# Nanobody edits against ribosomal protein mL49

The target is large ribosomal subunit protein mL49 from Mucorineae.

Target sequence: MSLSRLFTISAIQTSKRFYSTPTYFVSRTTNKGLPVYSEYKNGGTRLLTIVRRIKGDANALIKDINADFPEAVVSLNAKTQQVVIKGHHVNEIKEWLINKGF

Starting nanobody, numbered sequentially along the chain: QLQLVESGGGLVQAGGSLRLSCTASGRPFRMGWFRQGPGKEREFVASIFWNSGTAYYADSVKGRFTISRDNAKNTLYLQMNSLKSEDTAVYYCAKINKLSSSYSQISDSYVSVWGKGTRVTVSS

The two are predicted to dock like this:
Amino acid sequence: MSLSRLFTISAIQTSKRFYSTPTYFVSRTTNKGLPVYSEYKNGGTRLLTIVRRIKGDANALIKDINADFPEAVVSLNAKTQQVVIKGHHVNEIKEWLINKGF
Amino acid sequence: QLQLVESGGGLVQAGGSLRLSCTASGRPFRMGWFRQGPGKEREFVASIFWNSGTAYYADSVKGRFTISRDNAKNTLYLQMNSLKSEDTAVYYCAKINKLSSSYSQISDSYVSVWGKGTRVTVSS
Repeated sequence: MSLSRLFTISAIQTSKRFYSTPTYFVSRTTNKGLPVYSEYKNGGTRLLTIVRRIKGDANALIKDINADFPEAVVSLNAKTQQVVIKGHHVNEIKEWLINKGF
Repeated sequence: QLQLVESGGGLVQAGGSLRLSCTASGRPFRMGWFRQGPGKEREFVASIFWNSGTAYYADSVKGRFTISRDNAKNTLYLQMNSLKSEDTAVYYCAKINKLSSSYSQISDSYVSVWGKGTRVTVSS
């Protein structure tokens, strides 16, 4: 029996689906709180709002934030998988996340 | 598409009360009321976060007006007490898209969906 038969019998199933699907999730803490925190930079002169515990595509979360808040300055800290929003908006971001279903 | 329909406007004497309603086809995270008096720019009146019910007011109406909502009816309310002639305006229900630590004034440029308005006339 030649080895070429073994190499030619692999079954390949491909399916091609086009979905519009939710691409991220923000996980609540064990105390059921939303993981949104204040952070201070530059010795306390710069306030940030940090969203943690993001599953999936964090850039999609940024896109959704900017769609609702075009003037928001939002970035991704790729090292930590955290979304960073300039300013102190902890309560507003928590309310917005609840409204999104998180 | 979110749709907002106001009702409850009318003629009321100064010192009186009136309640406005806004039926919404959805539940935005933040909604509010704006008003436009004769010859004036549209101005902020009140806002609410839908889920918590936390409310904020323009200084000119604080203590006299109460914003609230009813989850079962998808309805936003504005209870207006101790009405004054300067409260005469067309009142608009609005979806507010703003992150802000200050809530005593919100520019109408942050409104993404407006209702058609309901007219309130306060006679002296």

All structures and binding outcomes described here are computed predictions, not experimental measurements.

## 1. Y103Q

Y103Q leaves predicted binding about the same. In the binder's CDR3 loop, Y103 rests against target E92 and hydrogen-bonds to it, whereas Q103 makes no lasting contact. Binder S101 takes over both interactions, which may offset the loss. The starting nanobody remains the working design.

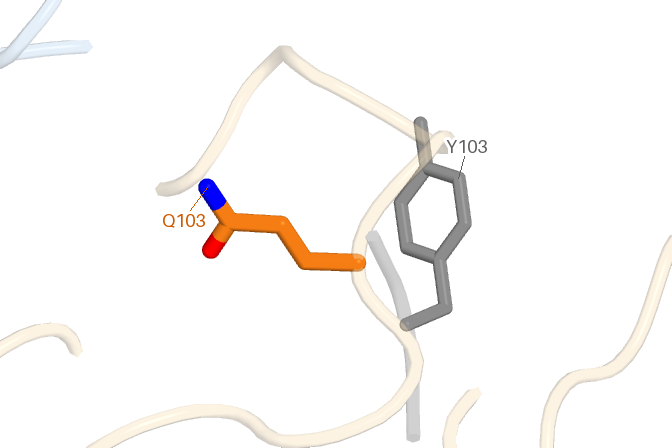
Y103Q with the old binder overlaid on the new pose, the old side chain gray and the new orange; target residues, blue in close-ups, are too distant to appear here. Each close-up shows one of several predicted models, with close polar atoms joined by dashes; a bond that most other predictions lack is treated as absent in the text.

## 2. F29N+N51L

F29N+N51L is a far poorer predicted binder and is dropped. In the working design, F29 in CDR1 lies against target F69, E95, W96 and N99, while N51 in CDR2 touches target I98. The mutant has no reliable pose. A small polar amide probably replaces the phenyl ring badly on this partly aromatic patch, although N51L may also contribute.

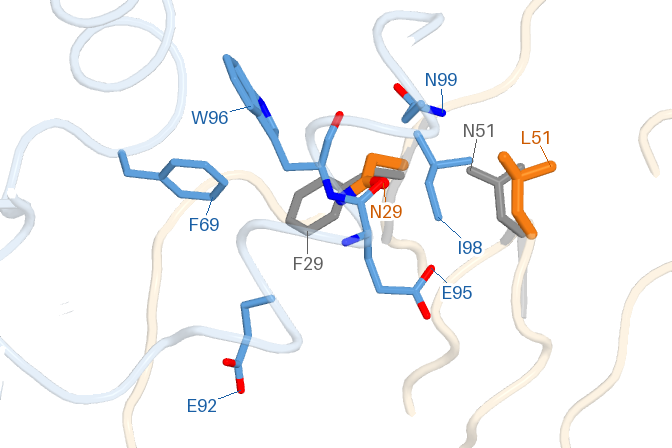
F29N+N51L overlaid on the earlier pose, with target F69, E92, E95, W96, I98 and N99.

## 3. A55P

With A55P, the nanobody is neither a better nor a poorer predicted binder. Neither residue at this CDR2 position holds a contact with the target, which may be why the rigid proline is tolerated. Binder L99 gains a backbone hydrogen bond to target H89 without evident benefit. The edit is not kept.

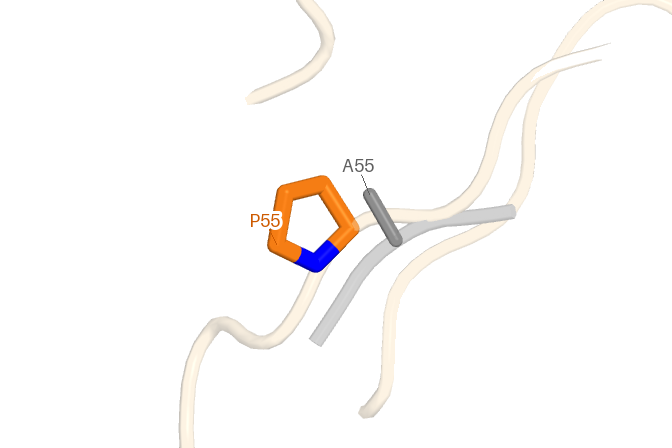
A55P, with no target residue near enough to draw.

## 4. N51V+S100T

N51V+S100T is on a par with the working design as a predicted binder and is not adopted. Binder V51 touches target N99 as well as I98, and T100 turns a marginal CDR3 contact into a backbone hydrogen bond to target E92. Losses elsewhere may cancel these gains: binder F29 leaves target N99, and binder N97 loses its hydrogen bond to the backbone of target D68.

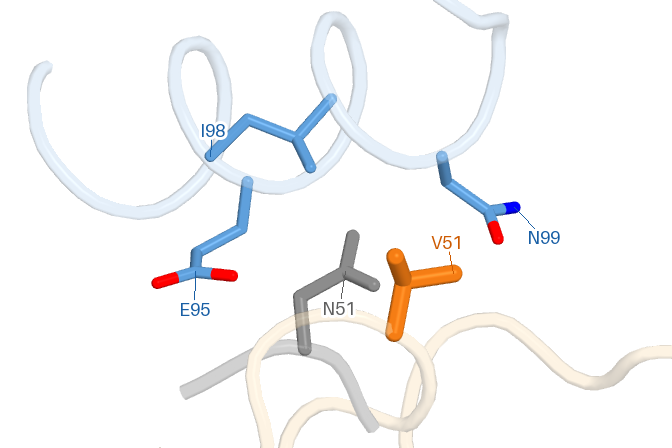
N51V beside target E95, I98 and N99.

## 5. R30Y

R30Y gives a poorer predicted binder, so the working design stands. Neither side chain at this CDR1 position engages the target steadily. The backbone hydrogen bond to target N99 passes from binder R27 to P28, and binder N51 and S52 gain hydrogen bonds with target E95. These contacts do not explain the decline.

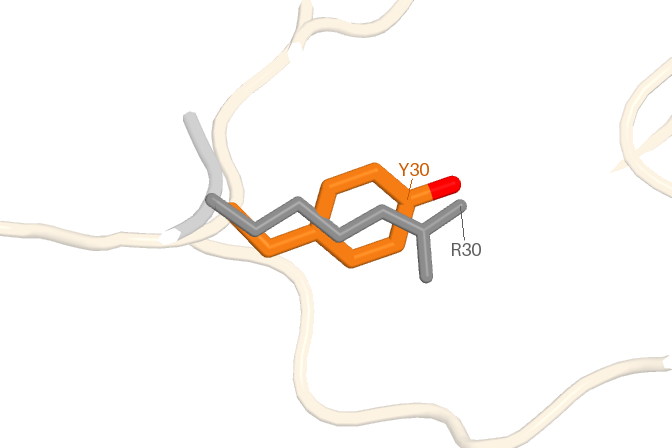
R30Y, with no target residue within drawing range.

## 6. Y110L

Predicted binding is essentially unchanged by Y110L, which is not kept. The CDR3 tyrosine leans on target E71, while the smaller leucine finds no stable partner. The binder gains contacts at target N91 and E92 and loses others at D68 and N99. The ring's contact with E71 therefore appears dispensable.

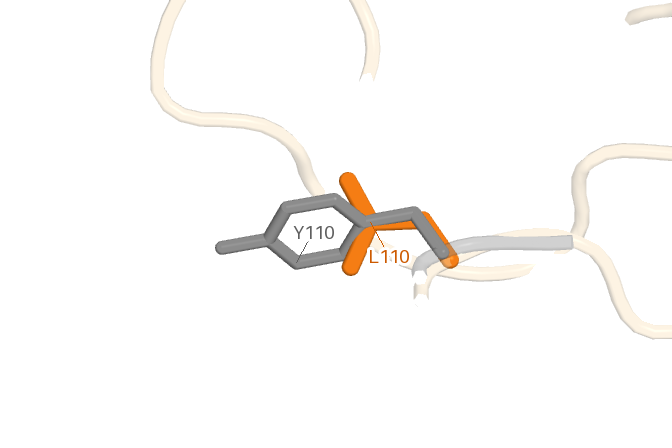
Y110L with the old binder overlaid on the new pose and no target residue close enough to show.

## 7. R30Y+N51T+Y103Q

The triple mutant R30Y+N51T+Y103Q is a poorer predicted binder and is set aside. It alters the binder residues that meet target I98 (N51) and E92 (Y103), but its placement is too uncertain to show what replaces those contacts. Since R30Y alone is unfavorable and Y103Q alone is neutral, R30Y is a plausible cause.

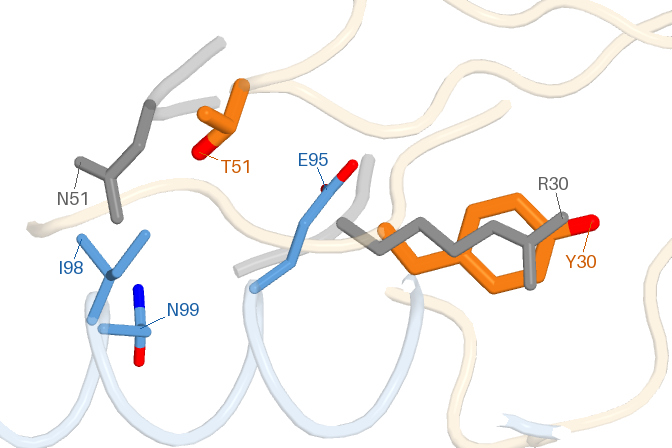
N51T and R30Y, with target E95, I98 and N99.

## 8. F29L+L99F+Y103N

F29L+L99F+Y103N yields a much poorer predicted binder and is discarded. In the working design, L99 in CDR3 nestles against target F69, H89 and I93, sharing F69 with binder F29. The mutant cannot be placed with confidence. Losing the ring at binder position 29 and adding bulk at 99 could both disturb this hydrophobic cluster, but neither effect can be separated from that of Y103N.

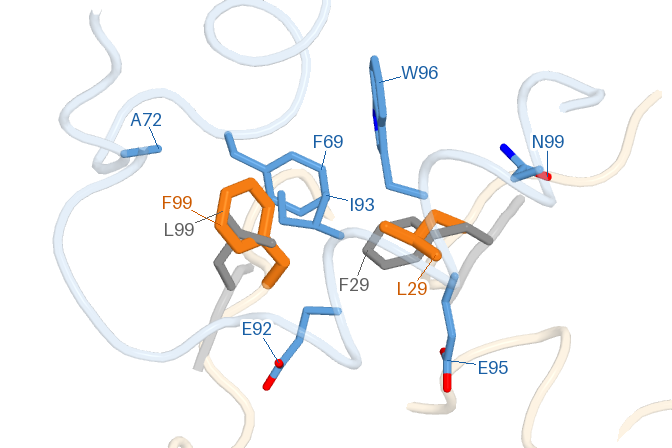
L99F and F29L among target F69, A72, E92, I93, E95, W96 and N99.

## 9. P28S+F29V

P28S+F29V is a poorer predicted binder than the working design, which is retained. Binder P28 only grazes target N99, whereas F29 covers the patch around target F69 and W96. No dependable pose emerges for the mutant. Valine is hydrophobic but may be too short to span that patch, and removing proline may also loosen CDR1.

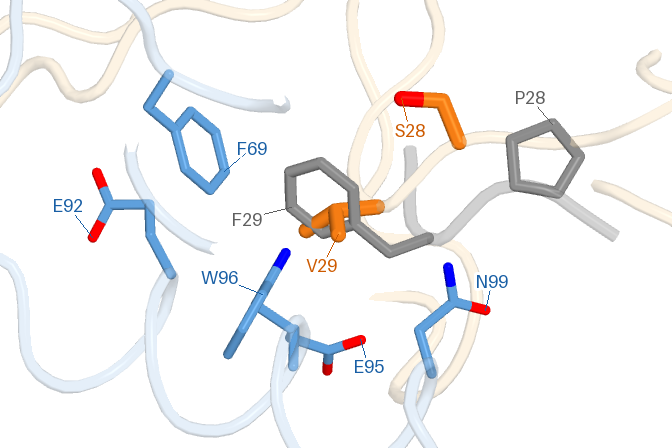
F29V and P28S, with target F69, E92, E95, W96 and N99.

## 10. P28N+L99I

A far poorer predicted binder results from P28N+L99I, and neither edit is kept. With the mutant's pose uncertain, any explanation is tentative. Isoleucine branches closer to the backbone than leucine and may fit less well against target F69, H89 and I93. Binder P28 contributes little contact, but its restraint on the loop could matter too.

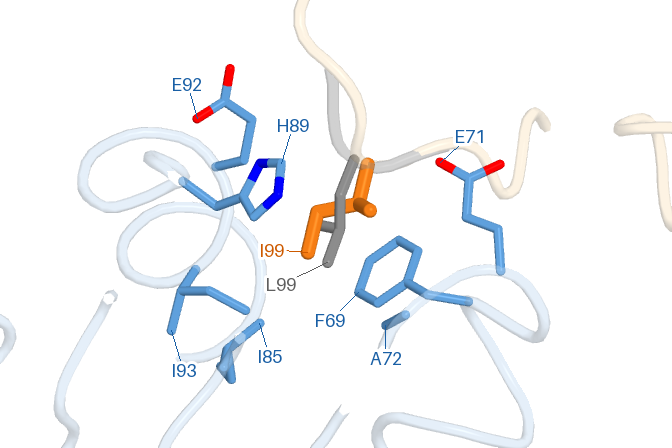
L99I with target F69, E71, A72, I85, H89, E92 and I93.

## 11. S52R

S52R makes the nanobody a poorer predicted binder and is rejected. The CDR2 serine hydrogen-bonds to target E95. Arginine could in principle pair with that carboxylate, yet the mutant settles into no convincing pose. The site seems to suit a compact hydroxyl better than a long charged side chain.

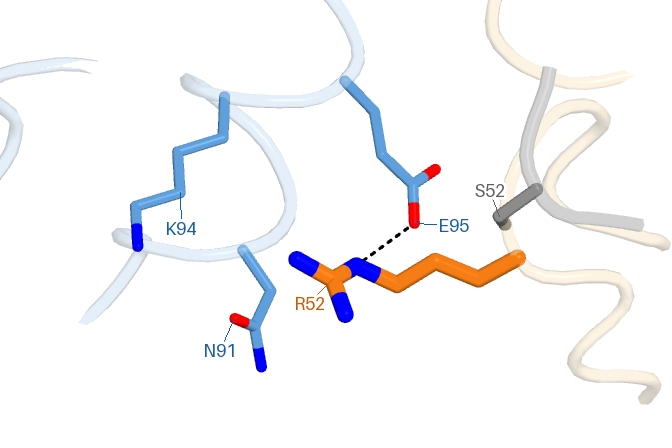
S52R near target N91, K94 and E95.

## 12. F29K+N97P

F29K+N97P is a much poorer predicted binder, leaving the working design unchanged. The mutant's contacts cannot be assigned reliably. Lysine would bring a charge to the aromatic surface of target F69 and W96. In CDR3, proline cannot donate a hydrogen bond to the backbone of target D68 as asparagine can. Either change could be responsible.

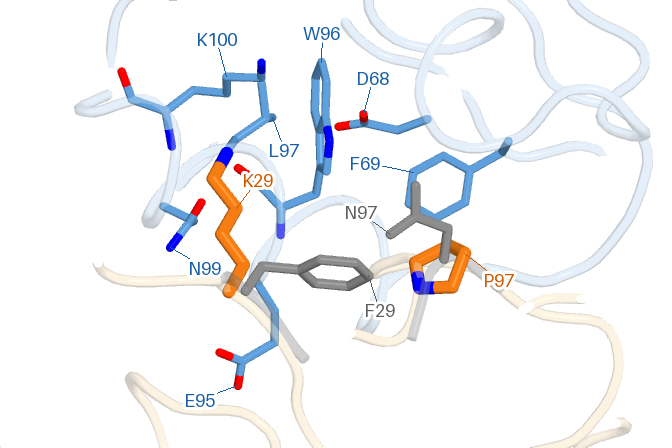
F29K+N97P overlaid on the earlier pose, with target residues including D68, F69, E95, W96 and N99.

## 13. N51T+Y103Q

N51T+Y103Q is a better predicted binder and becomes the working design. Binder T51 keeps the contact with target I98 and also touches and hydrogen-bonds to target N99, while Q103 only brushes target N91 and E92. Binder P28 and S100 gain backbone hydrogen bonds to target N99 and E92, respectively. Binder R27 and F29 lose contacts with N99, and binder N97 loses its bond to target D68.

Threonine's methyl and hydroxyl groups appear well matched to neighboring nonpolar and polar residues. Y103Q alone is neutral, which points to N51T or the combination. Mutant 7 differs only by R30Y, so that edit is unfavorable in this background.

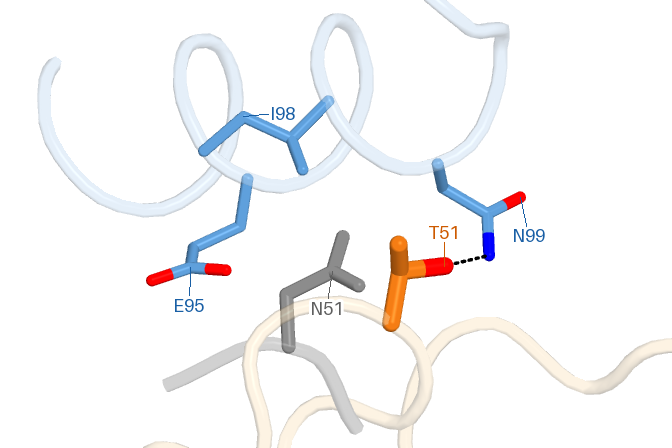
N51T beside target E95, I98 and N99.

## 14. T51Q+T54R+L99I

Relative to the new working design, T51Q+T54R+L99I is a poorer predicted binder and is dropped. Binder Q51 still meets target I98 but loses N99. Binder I99 loses target I93 while gaining a backbone hydrogen bond to target E71. In CDR2, R54 forms a salt bridge with target E95, which T54 scarcely reaches, but the bridge from binder K98 to target E71 disappears, as does the bond from binder P28 to target N99. Together, the losses apparently outweigh the gains.

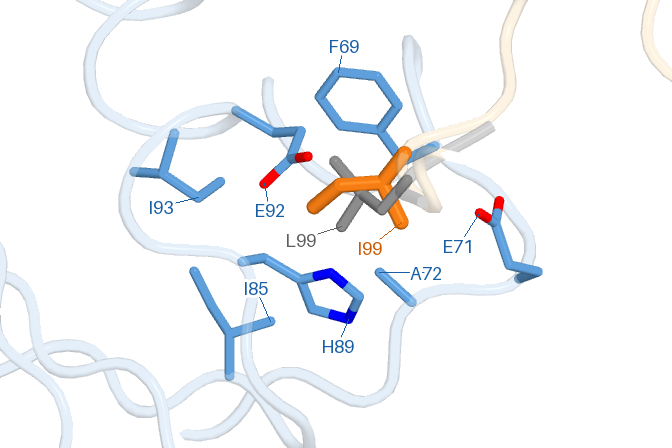
L99I among target F69, E71, A72, I85, H89, E92 and I93.

## 15. P28L

P28L produces a better predicted binder and is carried forward. Leucine preserves the backbone hydrogen bond to target N99, and the gains come from its neighbors: binder R27 hydrogen-bonds to that asparagine and F29 touches it again. Releasing the proline constraint may let CDR1 settle more closely, even though R27 now approaches the like-charged target K100.

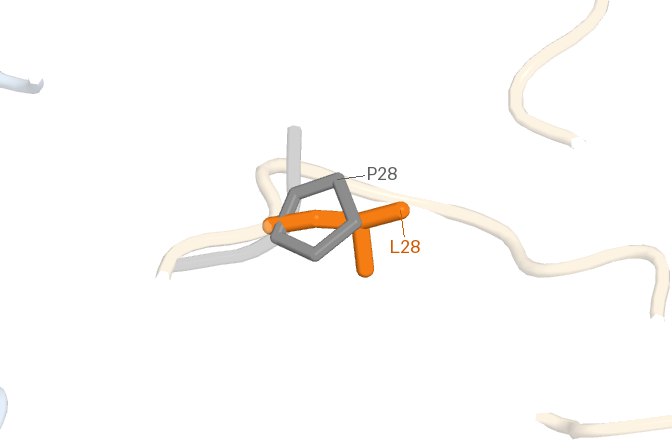
P28L, with no target residue close enough to draw.

## 16. R30Y+S102D+S112D

R30Y+S102D+S112D is a better predicted binder, and all three edits enter the working design. Binder R30, which by now forms a salt bridge with target E92, gives way to a tyrosine that hydrogen-bonds to E92 and lies against both it and target F69. Neither CDR3 aspartate has a steady target contact. Binder T54, N97 and S100 gain contacts with target E95, P70 and H89, respectively, while binder L28 loses its backbone bond to target N99 and binder L99 leaves target I93.

Tyrosine can serve an aromatic and an acidic neighbor at once, but it is unfavorable in mutants 5 and 7. Any benefit probably depends on the surrounding edits, and no single edit can be credited.

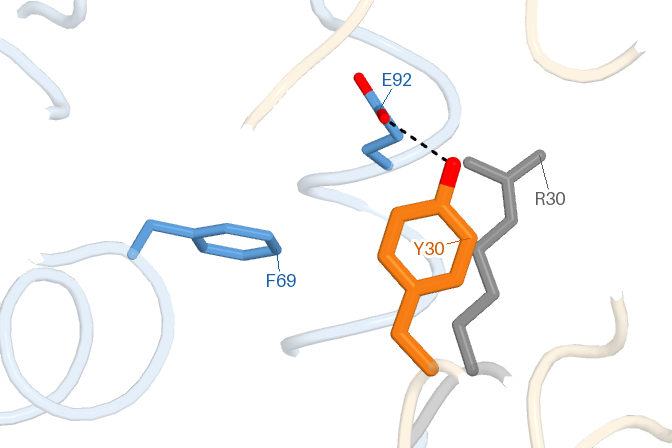
R30Y beside target F69 and E92.

## What the predictions favor

The best design overall is mutant 16, carrying P28L+R30Y+N51T+S102D+Y103Q+S112D. It is a far better predicted binder than the starting nanobody, and its interface is modelled with confidence.

Final sequence: QLQLVESGGGLVQAGGSLRLSCTASGRLFYMGWFRQGPGKEREFVASIFWTSGTAYYADSVKGRFTISRDNAKNTLYLQMNSLKSEDTAVYYCAKINKLSSDQSQISDSYVDVWGKGTRVTVSS

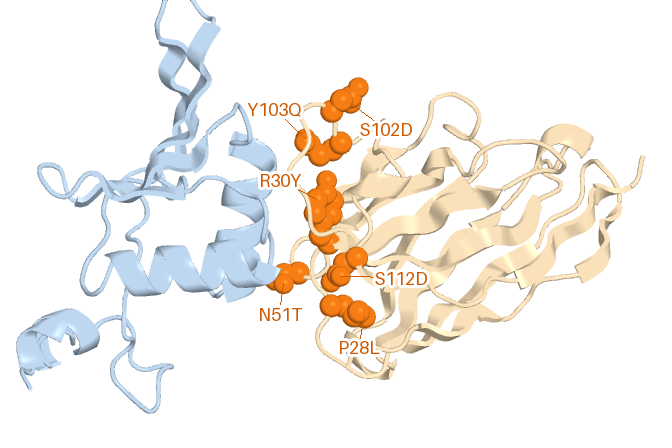
The final complex, with the target pale blue, the binder pale orange and side chains that differ from the start as orange spheres.

The predictions favor a hydrophobic center, with an aromatic ring at binder position 29 against target F69 and W96, and leucine at binder position 99 against target F69 and H89. Binder F49, never edited, lies against target E92 and E95.

Around this center they favor small hydrogen-bonding residues: binder T51 at target I98 and N99, binder S52 and T54 at target E95, and binder S100 at target H89 and E92. The binder's basic R27 and K98 pair with target D68 and E71. Leucine is preferred to proline at binder position 28, whereas tyrosine at 30 is favored only alongside the other final edits.

The predictions argue against replacing binder F29 or L99, since every mutant that does so fares worse, although each carries other edits too. They also argue against long side chains in CDR2, particularly arginine at binder position 52, even where the charge seems to complement the target.